Designing a minibinder for an acidic face of a DUF4253 domain

This site on a bacterial DUF4253 domain-containing protein is crowded with aspartates and glutamates, interspersed with aromatic rings. Carboxylates are costly to take out of water, so the chemical problem is how to cover the rings while accommodating the charges beside them. The structures and binding outcomes described here were all predicted by computer, and none was measured.

Target sequence: MQKQQKETIIPLLKTAEATRSYQTKYWFTYQDYLDPDDDFTDFVCERLEGKQPYLDLIQQVLAADQTAKIFVQVYGYEEYEHAAYTNTFVLSAETLLVLSRLSLSEIEHIFHAPEDIFPSDIGEERPDFAQQAFVVGEHGDLLPAETFIEEGHSAYYCWWD

Starting binder: DAELAALVEARIDRIAARKLAHHRRFVEERGYRPADPEKAGRLSPRQREQLRERLIRLARRNAR

Co-folded model of the target and the binder:
Amino acid sequence: MQKQQKETIIPLLKTAEATRSYQTKYWFTYQDYLDPDDDFTDFVCERLEGKQPYLDLIQQVLAADQTAKIFVQVYGYEEYEHAAYTNTFVLSAETLLVLSRLSLSEIEHIFHAPEDIFPSDIGEERPDFAQQAFVVGEHGDLLPAETFIEEGHSAYYCWWD
Amino acid sequence: DAELAALVEARIDRIAARKLAHHRRFVEERGYRPADPEKAGRLSPRQREQLRERLIRLARRNAR
């Protein structure tokens, strides 16, 4: 994840927690979030270790639909403070958002194929799902998530509890 | 290093609380019904161990 993206998301999540306002959703491209070597981002799932299994699933989606766009939705964060050091900040997420021309059945087929890492729930999002969602761009800018939806795309969530 | 371990455990507990709160919102928004209500929205022992190792590594790296 780029420095400018960290500078943007930290205050946004802190403000959301302080105001208890969770209507606005923040997304990252899977490339920016699911870096196996990045300690700033965490993708928590009971059945999975690390980020690579999710990258493998994403590659299968892209192989079946080259127009697909996949994002990670952040739900929270944690700060670690040590007397001798600056704050350590970690993002938490457990949902992939998949924009694709594939049907729900095709998405389910891909994500259920690995017996040990399939999602807890897969579903199609409502038509207004992206109305208050923003992608945090590589320069730290907030991009309306709706601008990433192409004609013929459906939106799916894949959630690991 | 008992002080660091206590700070890491406290941070893991806050992460767990946020995960549970997120799970409740997700279920409410989508009507999801968990297969195992006792485990739903909670960190597994495996996830807690992974977080502990990561948080200790981050704290040691920030010490340098």

The 64-residue binder had two helices joined by a loop. Each variant was built on the working design, meaning the best one so far, and compared with it.

R14A, in the first helix, left predicted binding about the same. The arginine had lain against target E78, forming a salt bridge, and had hydrogen-bonded to the backbone of target E79. Alanine only grazed E78, which suggests that these contacts brought little net benefit. The working design kept R14.

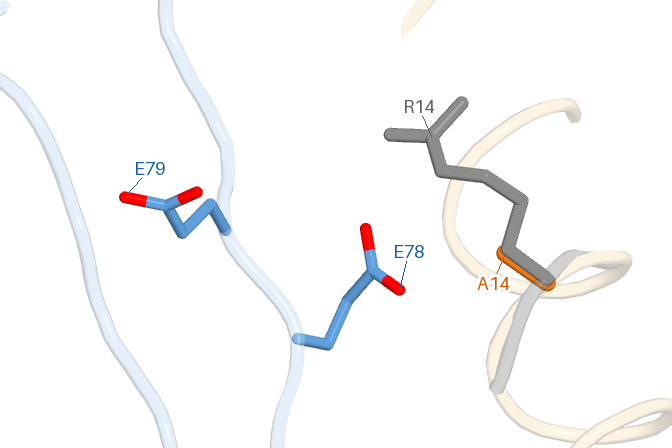
R14A near target E78 and E79, with the old side chain in gray, the new one in orange and target residues in blue. Here and below, any dashes link polar atoms that lie close in one sampled model; the text goes by what most predictions agree on, which may be fewer bonds.

R18H, one turn further along, reduced predicted binding and was dropped. Arginine had bridged target E17 and E78 while resting on target Y77 and hydrogen-bonding to its backbone. Histidine could not be placed with confidence, but being shorter and mostly neutral, it probably could not span that group.

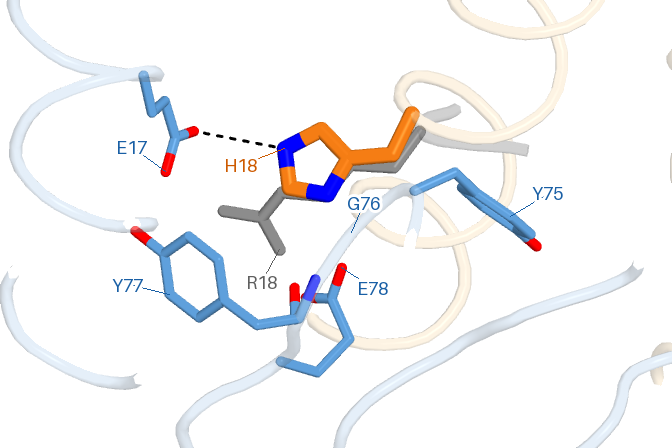
R18H with target E17, Y77 and E78.

F26H, later in the first helix, improved predicted binding. Phenylalanine had sat against target Y157 and W159. Histidine preserved that packing and added a hydrogen bond to target D121, so a ring with a polar edge seemed to suit this boundary between aromatic and acidic residues. Elsewhere, binder K19 gained contact with target V44, and binder A59 with target Y85. This became the working design.

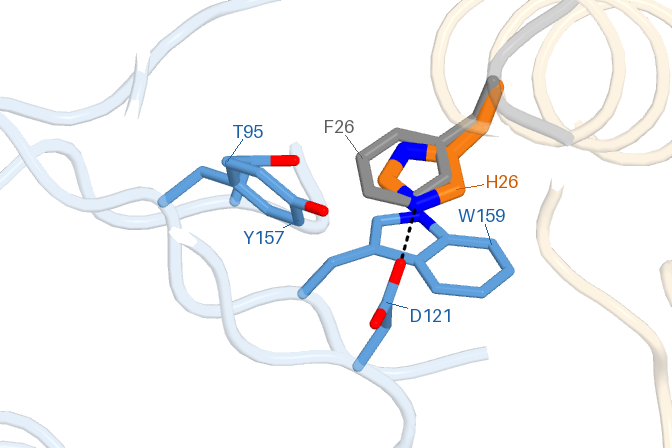
F26H with target D121, Y157 and W159.

R18G was disfavored by the calculation and set aside. Glycine gave up the arginine's links to target E17, Y77 and E78 and only brushed target Y75. Binder R11 also lost its packing on E78, and a new hydrogen bond from binder H22 to target E94 evidently did not compensate.

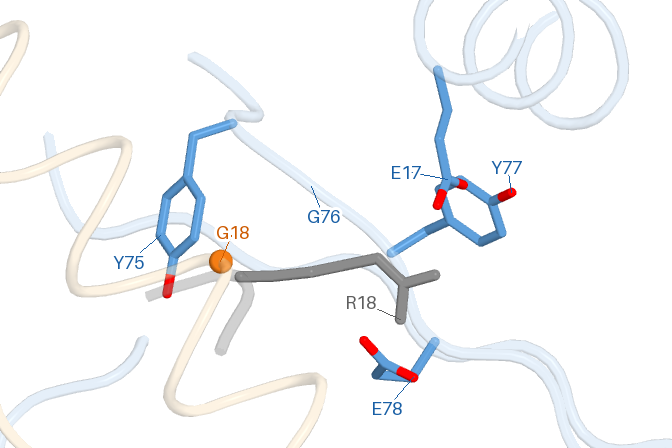
R18G with target E17, Y75, Y77 and E78.

R18N and R25M, made together in the first helix, reduced predicted binding, and neither was kept. Asparagine offered a hydrogen bond to target E78 in place of the arginine's network. Methionine skimmed target Y22 and K25, whereas binder R25 had packed against Y22. The effects cannot be separated, though the result fits a need for length and positive charge at position 18.

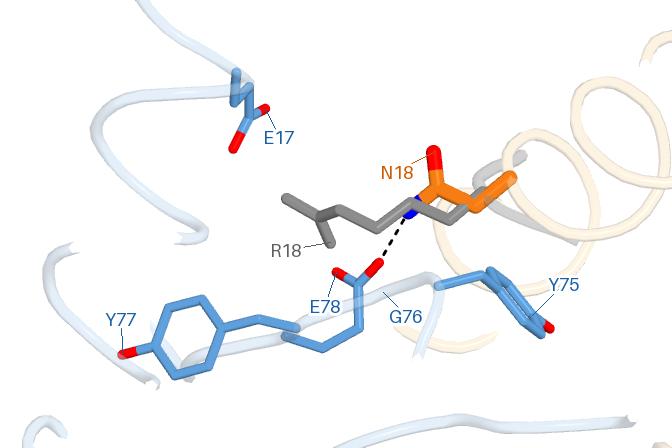
R18N with target E17, Y77 and E78.

With I15G, in the middle of the first helix, predicted binding fell. Isoleucine had packed against target E78, whereas glycine met it through a backbone hydrogen bond. Binder R14 lost its hold on E78 too, but R14A had suggested that this mattered little. Lost bulk or a more flexible helix is a likelier cause, and I15 stayed.

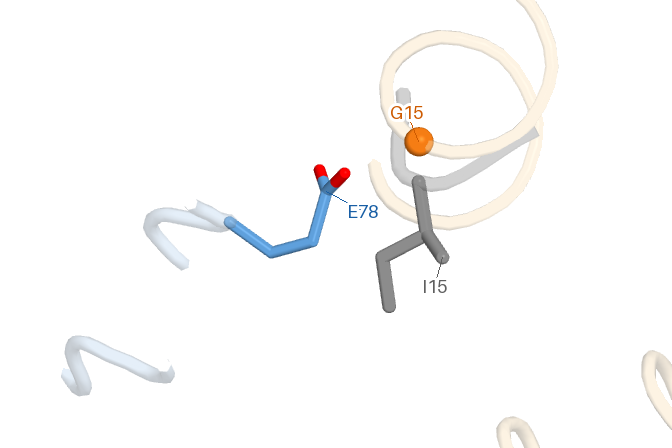
I15G with target E78.

The calculation disfavored G41Y in the loop combined with L58H in the second helix. The glycine backbone had hydrogen-bonded to target D161, but tyrosine found no lasting partner, and binder H23 lost its own bond to D161. Position 58 exchanged packing on target D39 for target T88. Disruption around D161 is a plausible cause, although neither change was tested alone. Both were discarded.

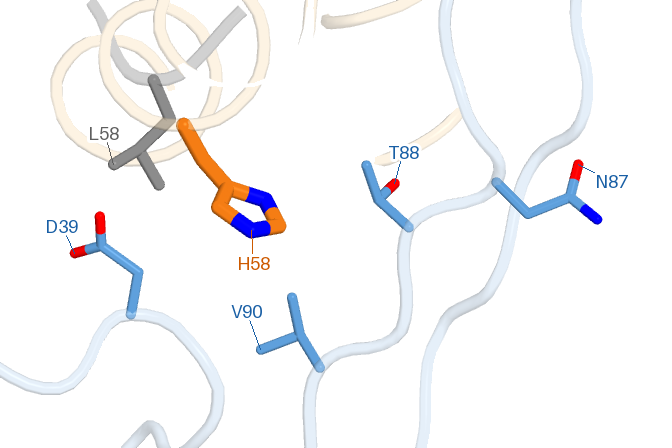
L58H with target D39, T88 and V90.

R61E, near the end of the second helix, left predicted binding essentially unchanged. A salt bridge with target D39 gave way to neighboring negative charges, so the contacts do not explain the tolerance. Perhaps water screens this end of the helix. The working design retained R61.

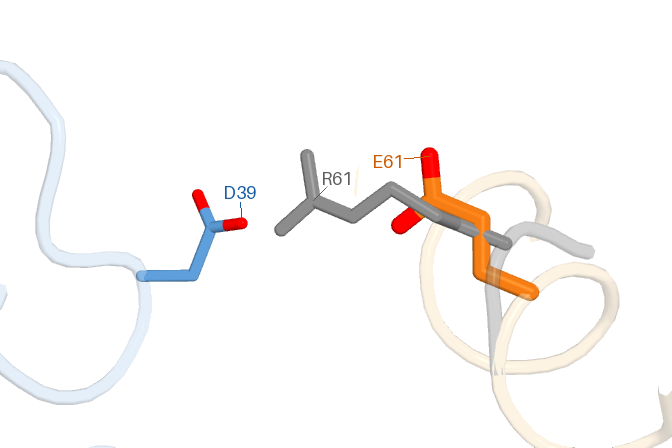
R61E with target D39.

R54E, two turns earlier, reduced predicted binding and was not adopted. Arginine had packed and paired with target D42 and hydrogen-bonded to the backbone of target D39, while glutamate made no consistent contact. The same charge reversal thus had different costs along one helix, possibly because R54 was more closely fitted to the target than R61.

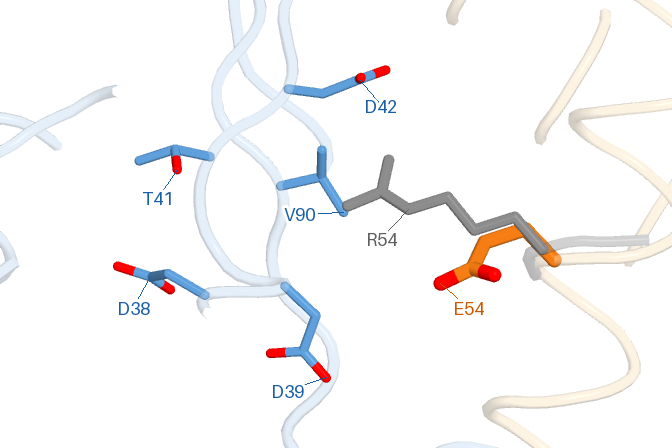
R54E with target D39 and D42.

Q50K, also in the second helix, made little difference to predicted binding and was not carried forward. Glutamine had scarcely reached target E49, and lysine formed a salt bridge with it. The new attraction may have only repaid the cost of ordering and partly dehydrating the side chains.

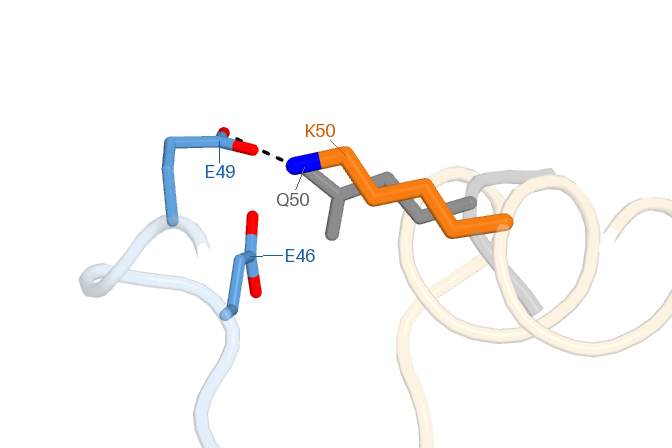
Q50K with target E46 and E49.

Q47R and A59G, toward opposite ends of the second helix, together improved predicted binding. Arginine kept the glutamine's packing on target E46 and added a salt bridge to target D42, while glycine touched target Y85 more lightly than alanine had. Hydrogen bonds also appeared from the binder's S44 backbone to E46 and from binder N62 to target T88. The salt bridge is an appealing explanation, but the gain belongs to the pair, and both entered the working design.

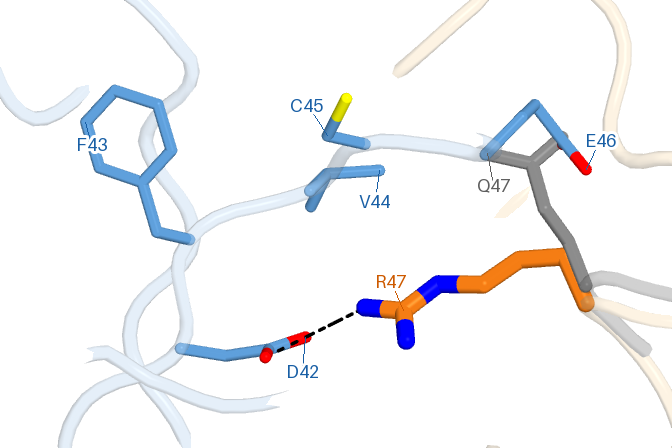
Q47R with target D42, V44 and E46.

I15E sharply reduced predicted binding. Glutamate still packed against target E78 and even hydrogen-bonded to target Y75, but it put a negative charge beside the E78 carboxylate. Binder K19 also lost contact with target V44. Together with I15G, this suggests that the position needs nonpolar bulk and that a like charge costs more than an empty space. Isoleucine was retained.

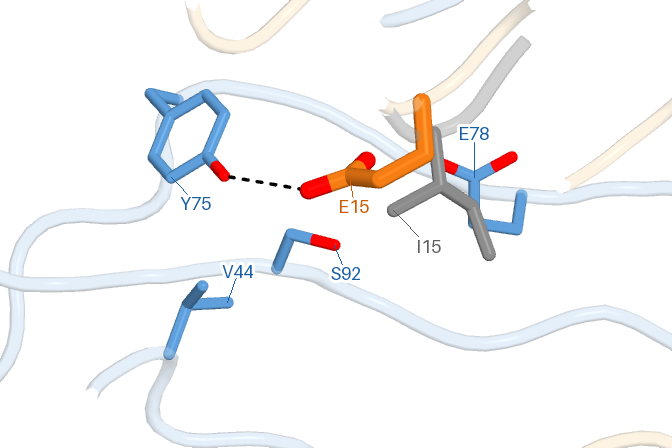
I15E with target V44, Y75 and E78.

R57Y, in the second helix, was disfavored by the calculation and left out. The arginine's salt bridge to target D39 disappeared, and tyrosine settled on nothing in its place. The binder's S44 backbone also lost its bond to target E46. A neutral ring apparently could not stand in for a cation facing this acidic loop.

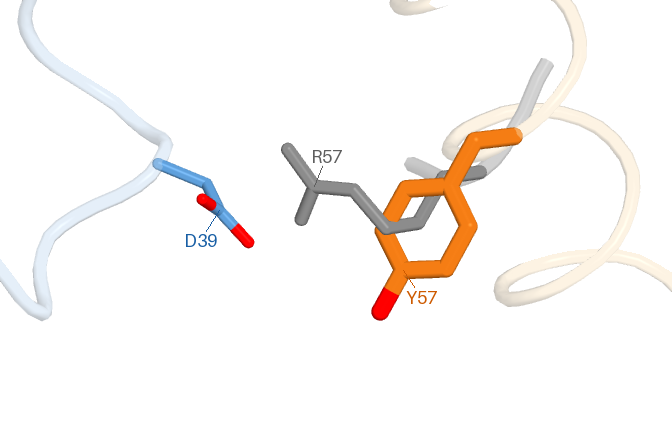
R57Y with target D39.

E29V, late in the first helix, lowered predicted binding, so E29 stayed. Glutamate had paired with target K25, a basic residue on this largely acidic surface, and valine made no stable contact. Losing that pair is the simplest reading, though valine's weaker preference for helices may have contributed.

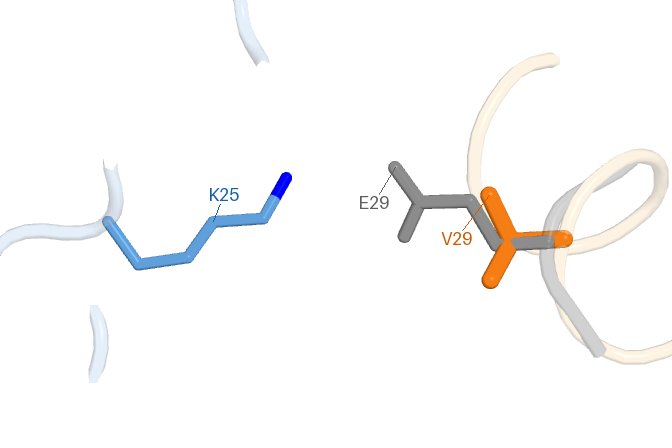
E29V with target K25.

R11M, in the first helix, was favored by the calculation. Arginine had packed on target E78 and Y80 and hydrogen-bonded to the E78 backbone. Methionine gave up that bond but extended the packing to target E79. Binder L4, L7 and L58 gained contacts with target Y80, Y85 and F40, respectively, while L7 left target H82 and binder N62 lost its bond to target T88. Despite the nearby acids, this spot seemed to prefer a flexible nonpolar chain, and M11 joined the working design.

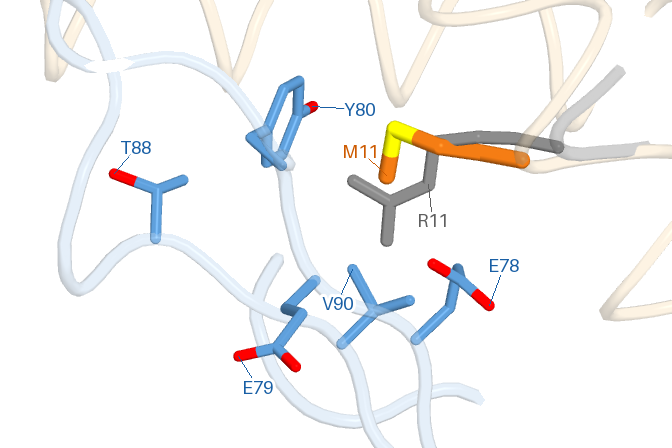
R11M with target E78, E79 and Y80.

L43M in the loop, paired with R47K, left predicted binding roughly where it was. Methionine, like leucine, made only glancing contact around target V44. Lysine preserved the salt bridge to target D42 and the packing on target E46, and also lay against V44. Either cation may therefore serve at position 47, but the working design was not altered.

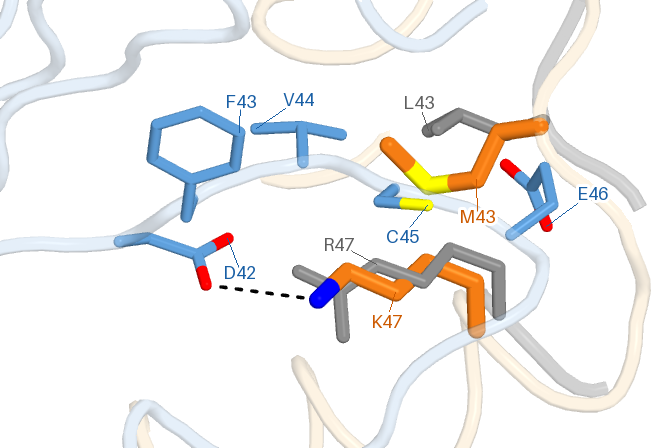
R47K and L43M with target D42, V44 and E46.

L4R and K19G, both in the first helix, reduced predicted binding and were dropped. Leucine had contacted target Y80 and Y85, whereas arginine kept only Y85, adding a hydrogen bond to it. Glycine surrendered the lysine's salt bridges to target E94 and D161 and its packing on target V44. That looks like the larger loss, but the pairing leaves it unproven.

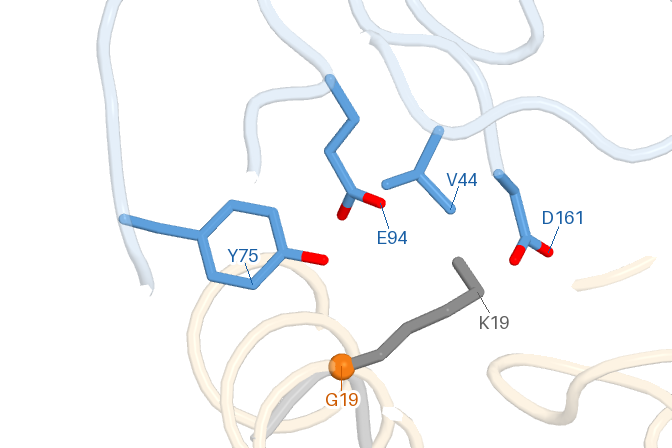
K19G with target V44, Y75, E94 and D161.

After H22N and R30H, in the latter half of the first helix, predicted binding was about unchanged. Asparagine stayed against target Y75 but no longer packed on target E94. Histidine at position 30 kept the contact with target Y157 without the salt bridge to target E125. The lost contacts seemed dispensable, unless the changes offset each other, and neither change was kept.

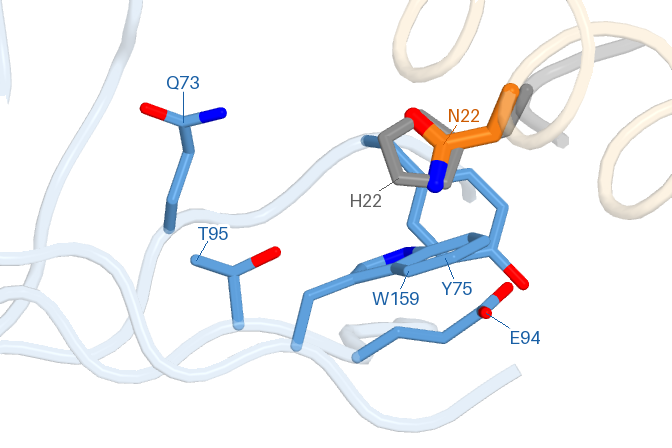
H22N with target Y75, E94 and W159.

The best design overall carried R11M, F26H, Q47R and A59G. Its predicted binding was greatly improved over the start, and its interface was modelled with confidence.

Final binder: DAELAALVEAMIDRIAARKLAHHRRHVEERGYRPADPEKAGRLSPRRREQLRERLIRLGRRNAR

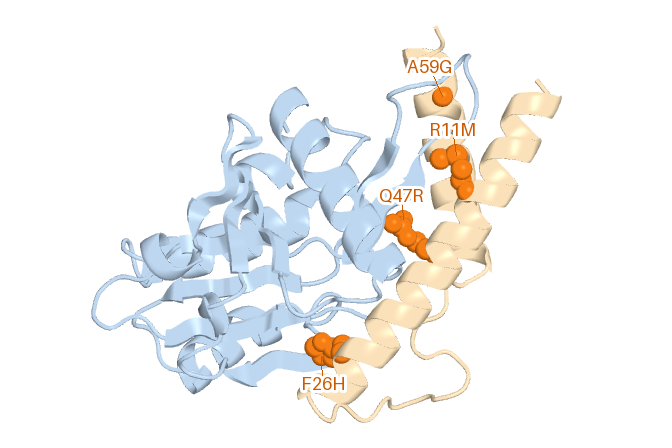
The final complex, with the target in pale blue, the binder in pale orange and side chains that differ from the start as orange spheres.

For this target, the predictions favor long cationic side chains where they can reach into the acidic patches. The clearest case is binder R18 between target E17 and E78, along with binder R54 at target D42 and binder R57 at target D39. Paired changes also point to binder K19 between target E94 and D161, and to a cation at binder position 47. Between those charges, the calculation prefers nonpolar packing from binder M11 and I15, a polar ring at binder position 26 beside target D121, Y157 and W159, and an acid at binder position 29 facing target K25.

The predictions argue against shortening binder R18, placing an acid at binder position 15 or 54, or replacing the first helix's central contact residues with glycine. Less certainly, they favor leaving binder G41 in place beside target D161. Salt bridges from binder positions 14, 50 and 61, and perhaps 30, made little computed difference, so where a charge sits appears to matter more than how positive the binder is overall.